Student: The target is an SCP2 domain-containing protein from Actinomycetes, with this sequence: MNAPAAQPVTYPAAVDRLRSILTSSTLGEVGAVYAFHFTDGGEATLDGSSAAGLGYVDDDPAAHGLTPDFEVRLSREDFAKLVFGELHPMAGMATGRMKLTGSFKQAIKLDRLLKG

The starting nanobody, numbered sequentially along its chain, is: QVQLQESGGGLVQAGGSLRLSCAASGTSVSNLHVGWYRQAPGKERELVAGITSEGSTLYADSVKSRFTISRDNAKNTVYLQMNSLKPEDTAVYYCAALLPRDLDPEYWGQGTQVTVSS

Modelled complex:
Amino acid sequence: MNAPAAQPVTYPAAVDRLRSILTSSTLGEVGAVYAFHFTDGGEATLDGSSAAGLGYVDDDPAAHGLTPDFEVRLSREDFAKLVFGELHPMAGMATGRMKLTGSFKQAIKLDRLLKG
Amino acid sequence: QVQLQESGGGLVQAGGSLRLSCAASGTSVSNLHVGWYRQAPGKERELVAGITSEGSTLYADSVKSRFTISRDNAKNTVYLQMNSLKPEDTAVYYCAALLPRDLDPEYWGQGTQVTVSS
Repeated sequence: MNAPAAQPVTYPAAVDRLRSILTSSTLGEVGAVYAFHFTDGGEATLDGSSAAGLGYVDDDPAAHGLTPDFEVRLSREDFAKLVFGELHPMAGMATGRMKLTGSFKQAIKLDRLLKG
Repeated sequence: QVQLQESGGGLVQAGGSLRLSCAASGTSVSNLHVGWYRQAPGKERELVAGITSEGSTLYADSVKSRFTISRDNAKNTVYLQMNSLKPEDTAVYYCAALLPRDLDPEYWGQGTQVTVSS
């Protein structure tokens, strides 16, 4: 089988990939709670507050009693590209595809997690 | 050990420009991730721009294309060039620095006031 051209980057596939890289050990290294607000609708949480964090859930942090350390506003399409490495967090923020609220520290942590 | 000193703030007419400086001491600025934040009266402090030790930059959407962050290693200084200033840019601007591997401790300057009159 020839290596296929890049498969369509989809939100469900991105969630599966993200959950596969978020283990108890990698969650402990995140040390933060991220909120994602999708411009095309919906919200999600990455709970990396500890090794026992919730990981990625399709709900806002408040539904789980969490306060986000960092908030990101982007489309689901760009979220998928972010997870598959087709959009890097720093580049997304620099080009205006991602809007952030939070600290520079948390932006760097997110970038490191996703480059992995 | 790392110390940061902001300068360059002041009063400026809307549409004008200012350049803020964040002078570092105690280490080379090339060993730091440096961010500029601002805090307007009655509002929470918000990230405006950042530059990583590797040289990657980021900007808040509200200042994209109007503000430019840069670094001069010879002067051990990070700059924030602010063009096309608006009254809503009025705030105290802070620089903050992080050590690159551990991201701790976080070092803060004391802030510099920017006031943009209409």

Tutor: All structures and binding changes here are computed, not measured.

Student: What comes of changing the binder's serine 56 to leucine, proline 100 to alanine and arginine 101 to serine?

Tutor: Predicted affinity is lower. Ser56 in CDR2 has no steady contact, while Pro100 and Arg101 in CDR3 make backbone hydrogen bonds to target Arg112. Losing the rigid proline may loosen that loop, but the variant has no reliable pose to confirm it.

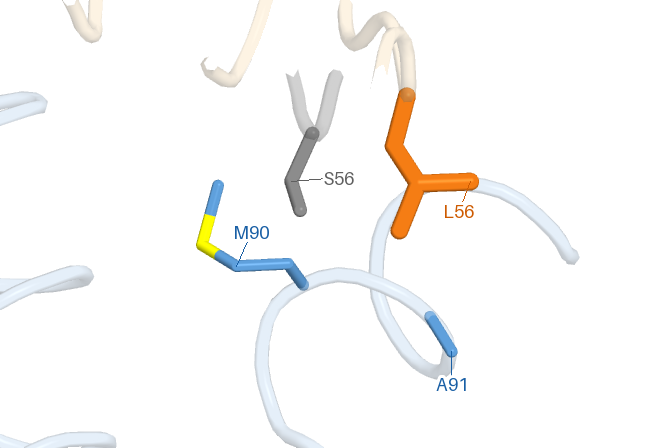
Serine 56 to leucine near target Met90 and Ala91, with the old side chain gray, the new orange and target residues blue. In every panel, a dashed line is a polar contact in that particular model; the text goes by what most predictions agree on, which may be fewer bonds.

Student: And glycine 50 to threonine, threonine 52 to tyrosine and proline 100 to leucine?

Tutor: This variant is predicted to bind more weakly. In the baseline's CDR2, Gly50 grazes target Phe104 and Thr52 rests against it. Larger residues could crowd that ring, though the new arrangement is uncertain and Pro100 changes too.

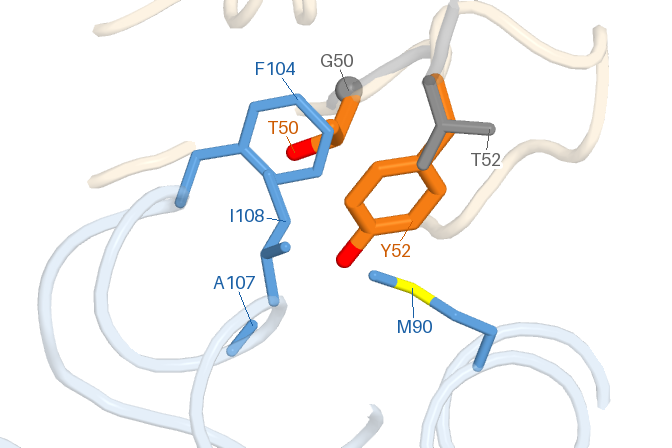
The substitutions at 50 and 52 beside target Phe104, Ala107 and Ile108.

Student: What about leucine 98 to isoleucine, proline 100 to lysine and leucine 103 to valine, all in CDR3?

Tutor: That is computed to be unfavorable, with no dependable placement. Leu98 touches target Lys105, and Leu103 lies against the target's Lys105, Ile108, Lys109 and Arg112. Valine may reach less far, and lysine brings positive charge to an already positive patch.

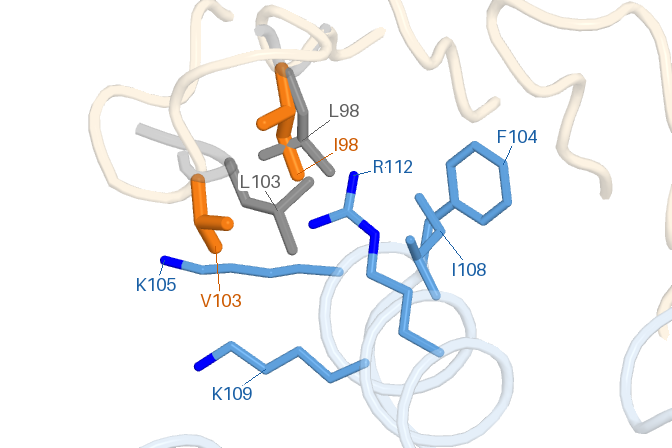
The substitutions at 98 and 103 near target Lys105, Ile108 and Arg112.

Student: Glycine 50 to serine alone?

Tutor: Expect a weaker binder. Serine's contacts are unresolved, but the spot beside target Phe104 may lack room for even a small side chain.

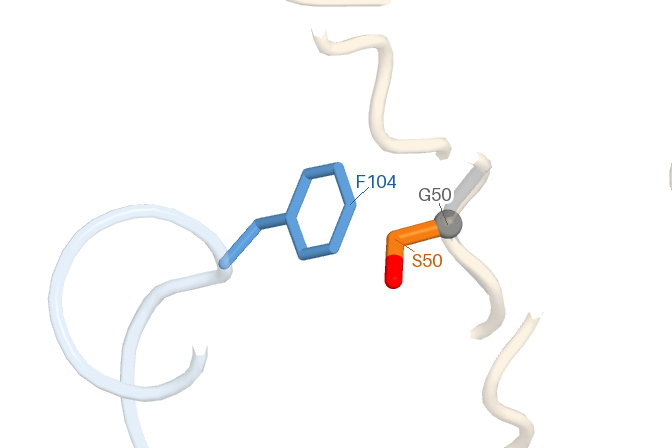
Glycine 50 to serine beside target Phe104.

Student: How does histidine 33 to lysine fare, in CDR1?

Tutor: Predicted affinity is much lower. His33 sits against target Phe104 and Ile108. Lysine yields no trustworthy pose; a flexible, charged chain probably suits these hydrophobic neighbors less than a flat ring.

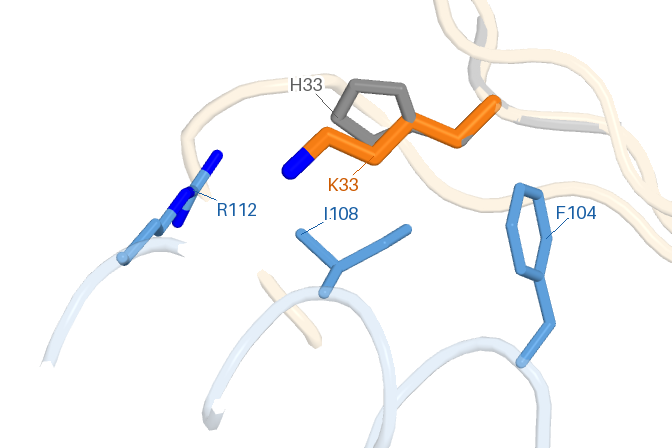
Histidine 33 to lysine near target Phe104, Ile108 and Arg112.

Student: Suppose we change histidine 33 to tyrosine, glutamate 54 to isoleucine and serine 56 to leucine?

Tutor: The variant is predicted to bind much more tightly and becomes the baseline. Tyr33 keeps the contact with target Ile108, leaves Phe104, and hydrogen-bonds to Asp111 and Lys115. Positions 54 and 56 previously touched nothing steadily. Now Ile54 meets the target's Pro89, Asp111, Leu114 and Lys115, with a backbone hydrogen bond to Asp111. Leu56 settles among the target's Pro89, Met98, Leu100, Ala107, Leu110 and Asp111.

The pose also shifts. Binder Thr52 gains target Ala107, Ile108 and a hydrogen bond to Asp111. Binder Tyr37 loses its bond to the backbone of target Phe104, and binder Leu58 leaves target Met90 and Met93. Burying hydrophobic surface while pairing Asp111 plausibly explains the gain, but no single substitution can take the credit.

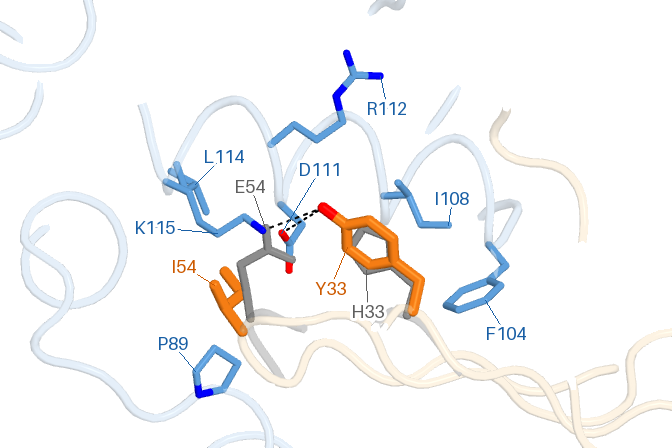
The substitutions at 33 and 54 near target Ile108, Asp111, Leu114 and Lys115.

Student: What of glycine 55 to tryptophan, threonine 57 to phenylalanine and leucine 103 to phenylalanine?

Tutor: It is expected to be a far weaker binder. Gly55 shares a backbone hydrogen bond with target Met90, Thr57 touches target Met93, and Leu103 covers target Lys105, Ile108 and Lys109. The bulky rings may not fit, although their positions are undetermined.

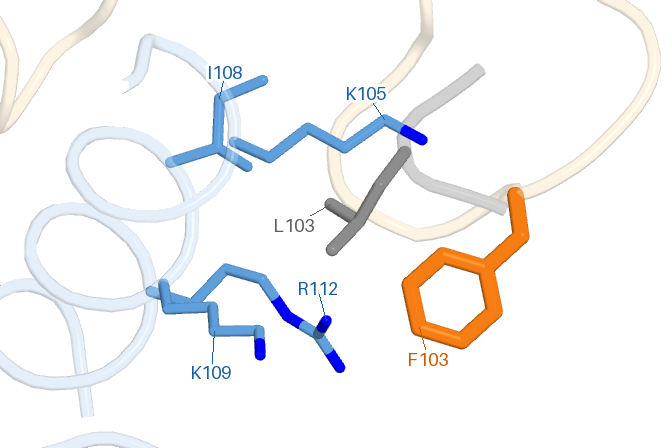
Leucine 103 to phenylalanine near target Lys105, Ile108 and Lys109.

Student: Tyrosine 33 to arginine, isoleucine 51 to leucine and threonine 52 to serine?

Tutor: Predicted affinity is sharply lower, and no clear pose emerges. Ile51 only brushes the target, but Tyr33 and Thr52 both press on target Ile108 and hydrogen-bond to Asp111. Losing the ring and threonine's methyl group could weaken that packing.

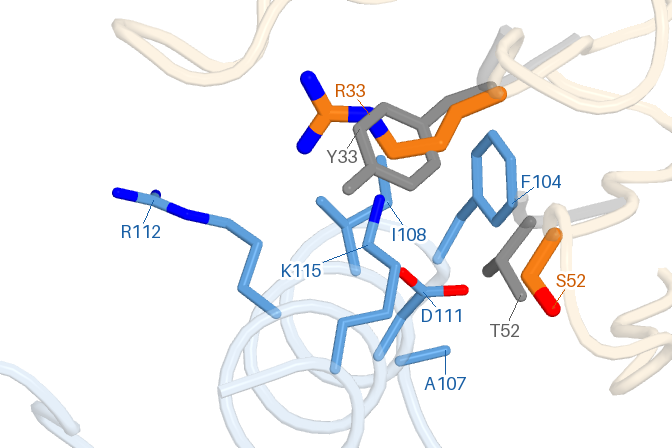
The substitutions at 33 and 52 near target Phe104, Ile108 and Asp111.

Student: And tyrosine 33 to threonine, glycine 50 to glutamate and leucine 56 to isoleucine?

Tutor: These are computed to be strongly unfavorable. Without a reliable structure, several causes remain possible: threonine may fall short of target Asp111, glutamate puts charge beside target Phe104, and isoleucine may fit poorly near target Pro89 and Leu100.

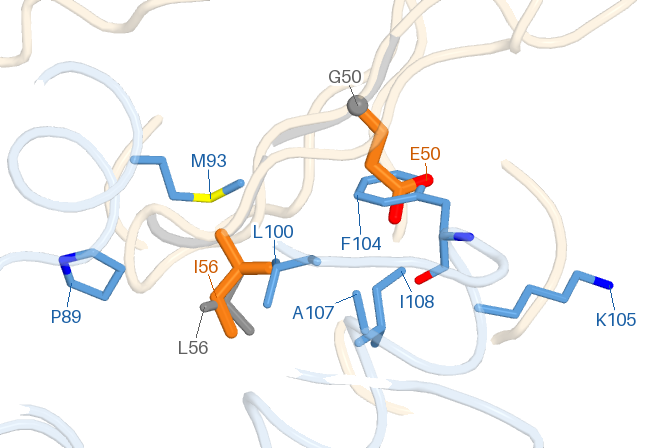
The substitutions at 50 and 56 near target Pro89, Leu100 and Phe104.

Student: How about isoleucine 51 to methionine, leucine 56 to valine and leucine 103 to tyrosine?

Tutor: Binding is predicted to be much weaker, with the geometry in doubt. Ile51 makes little contact, whereas both leucines are well packed. Valine may underfill the hydrophobic site at 56, and tyrosine may crowd target Ile108.

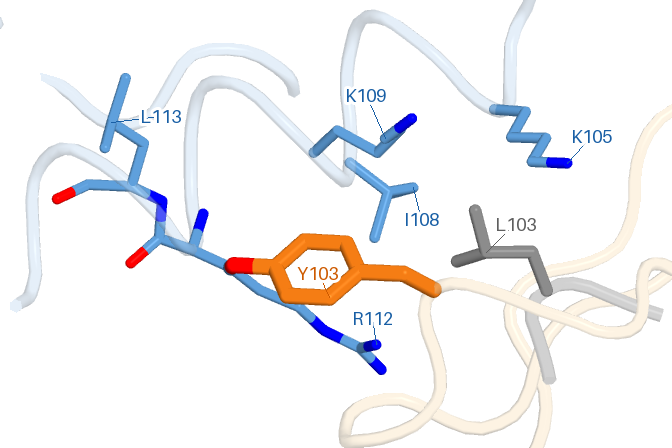
Leucine 103 to tyrosine near target Lys105, Ile108 and Lys109.

Student: Leucine 103 to glutamine by itself?

Tutor: Predicted affinity is far lower. Leucine lies on target Ile108 and alongside Lys105 and Lys109, whose long stems are hydrophobic. Glutamine cannot be placed with confidence, but it is similar in size and polar, suggesting that nonpolar packing matters here.

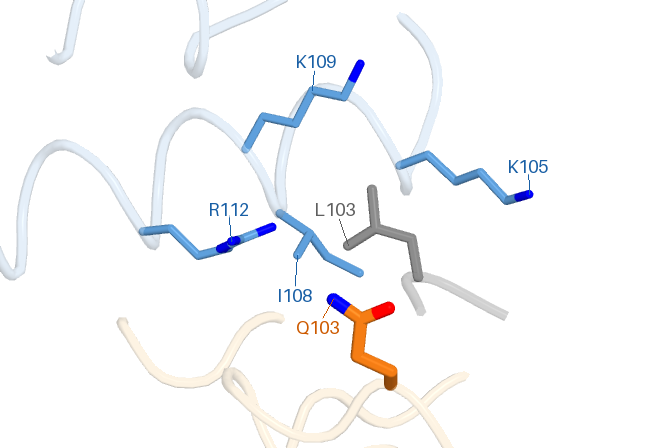
Leucine 103 to glutamine near target Lys105, Ile108, Lys109 and Arg112.

Student: What does glycine 50 to arginine do?

Tutor: It makes for a much weaker expected binder, lacking a settled pose. Every replacement of Gly50 so far, small or large, is consistent with tight space beside target Phe104.

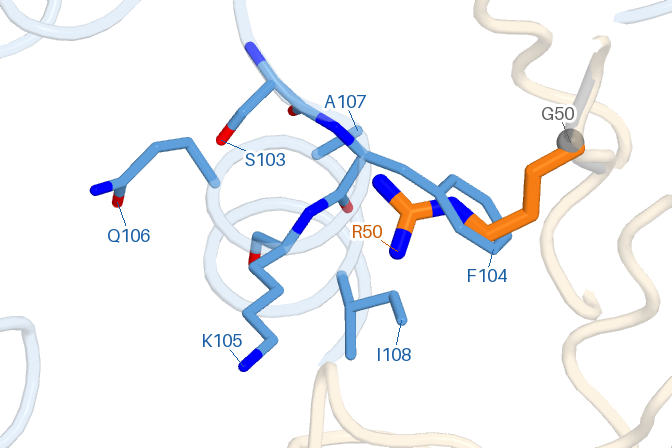
Glycine 50 to arginine near target Phe104, Ala107 and Ile108.

Student: And serine 53 to arginine, in CDR2?

Tutor: Predicted affinity is higher, so this becomes the baseline. Ser53 hydrogen-bonds to target Lys115 and, through its backbone, to Asp111. Arginine keeps the backbone bond, adds a salt bridge to Asp111, lies along Lys115 and hydrogen-bonds to the backbone of target Gly116. Its length and charge probably account for the gain.

Elsewhere, binder Asp102 gains a backbone hydrogen bond to target Arg112, and Leu103 packs against that arginine. The binder gives up the bonds from Tyr33 to target Lys115 and Gly55 to target Met90, plus Ile54's contact with target Pro89.

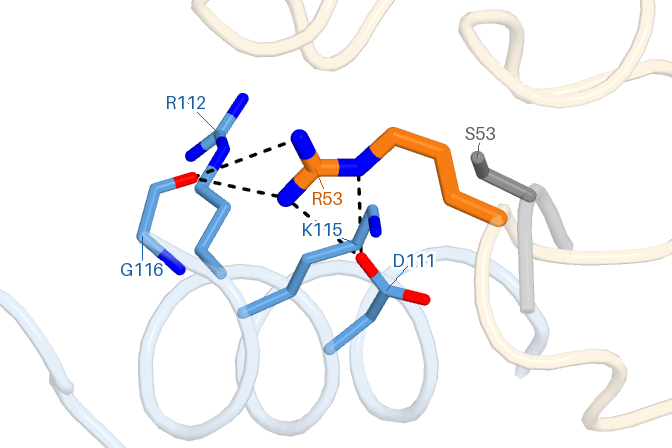
Serine 53 to arginine near target Asp111, Lys115 and Gly116.

Student: What about arginine 53 to glutamine, isoleucine 54 to glutamine and threonine 57 to phenylalanine?

Tutor: The variant is predicted to bind far more weakly and has no convincing pose. Glutamine cannot form Arg53's salt bridge or match Ile54's nonpolar packing against target Lys115. Phenylalanine might also disturb the contact with target Met93.

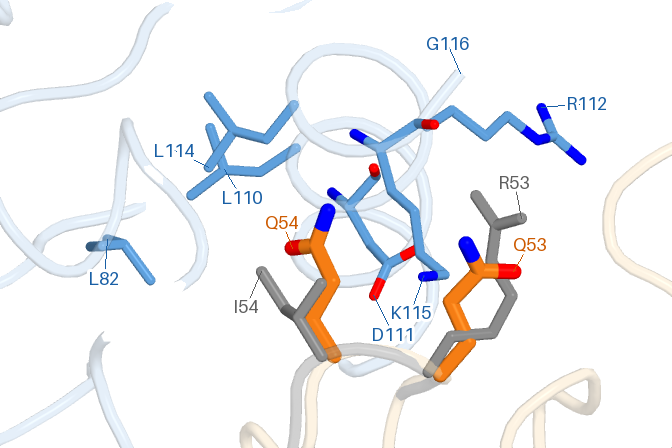
The substitutions at 53 and 54 near target Asp111, Leu114 and Lys115.

Student: Leucine 98 to phenylalanine?

Tutor: Predicted affinity is about the same, and the baseline stays. Leu98 now only skims target Phe104 and Ile108. The new ring does rest on Phe104, but the contacts don't explain why that brings no benefit.

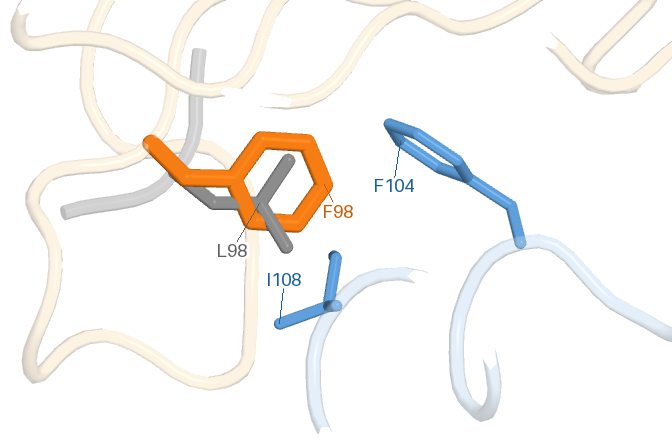
Leucine 98 to phenylalanine near target Phe104 and Ile108.

Student: And leucine 58 to phenylalanine, in CDR2?

Tutor: That is computed to be unfavorable. Leu58 nestles among the target's Phe70, Leu100, Phe104 and Ala107. Phenylalanine keeps only Phe104 of these, meeting target Gly102 and Ser103 instead, which suggests the ring fits the hydrophobic recess poorly. Binder Arg53 packs more against target Asp111, while Leu103 loses target Arg112.

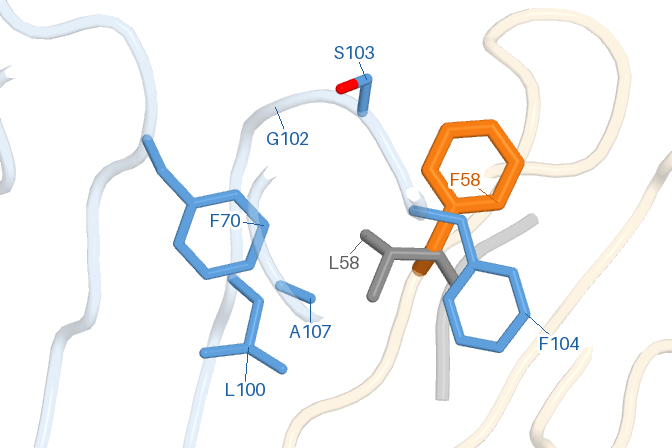
Leucine 58 to phenylalanine near target Phe70, Leu100, Gly102 and Phe104.

Student: What happens with tyrosine 33 to histidine, isoleucine 54 to glutamate and leucine 56 to lysine?

Tutor: Predicted affinity is much lower, and the placement is unreliable. Histidine may miss Tyr33's hydrogen bond to target Asp111, glutamate could repel that aspartate, and lysine puts charge where Leu56 meets target Pro89 and Leu100.

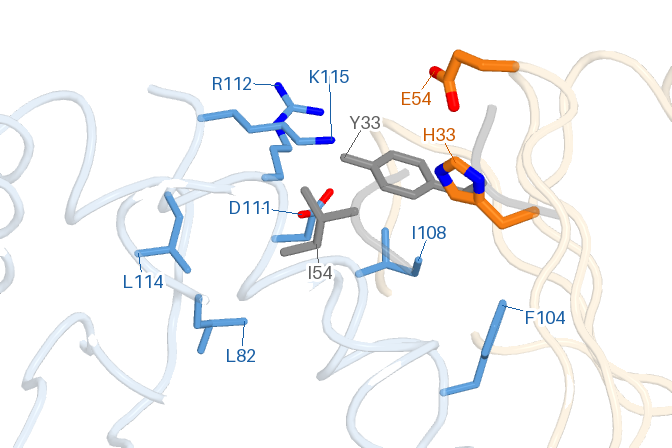
The substitutions at 33 and 54 near target Ile108, Asp111 and Lys115.

Student: Which design is best overall?

Tutor: The one carrying Tyr33, Arg53, Ile54 and Leu56. It is predicted to bind much more tightly than the start, with moderate confidence in the modelled interface. Its sequence is: QVQLQESGGGLVQAGGSLRLSCAASGTSVSNLYVGWYRQAPGKERELVAGITRIGLTLYADSVKSRFTISRDNAKNTVYLQMNSLKPEDTAVYYCAALLPRDLDPEYWGQGTQVTVSS

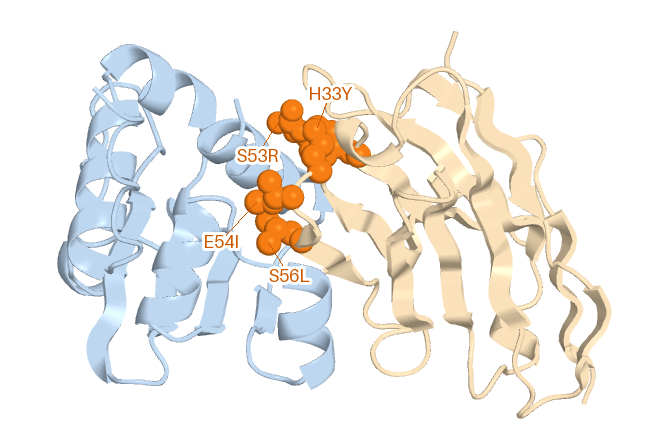
The final complex, with the target pale blue, the binder pale orange and side chains differing from the start as orange spheres.

Student: So what does this target want from a binder?

Tutor: The predictions favor surrounding target Asp111 with polar partners: hydrogen bonds from binder Tyr33, Thr52 and the backbone at 53 and 54, plus a salt bridge from Arg53. They also favor aliphatic packing, with binder Ile54 against target Lys115, Leu56 against target Pro89 and Leu100, and Leu58 in the recess by target Phe70 and Phe104. Support for Tyr33, Thr52, Ile54 and Leu56 comes only from combined substitutions.

In CDR3, the modelled interface retains backbone bonds from positions 100 to 102 to target Arg112, nonpolar Leu103 against that arginine, and binder Asp104 paired with target Lys105. On the binder, the predictions argue for keeping glycine at 50 and avoiding lysine at 33, phenylalanine at 58 and glutamine at 103.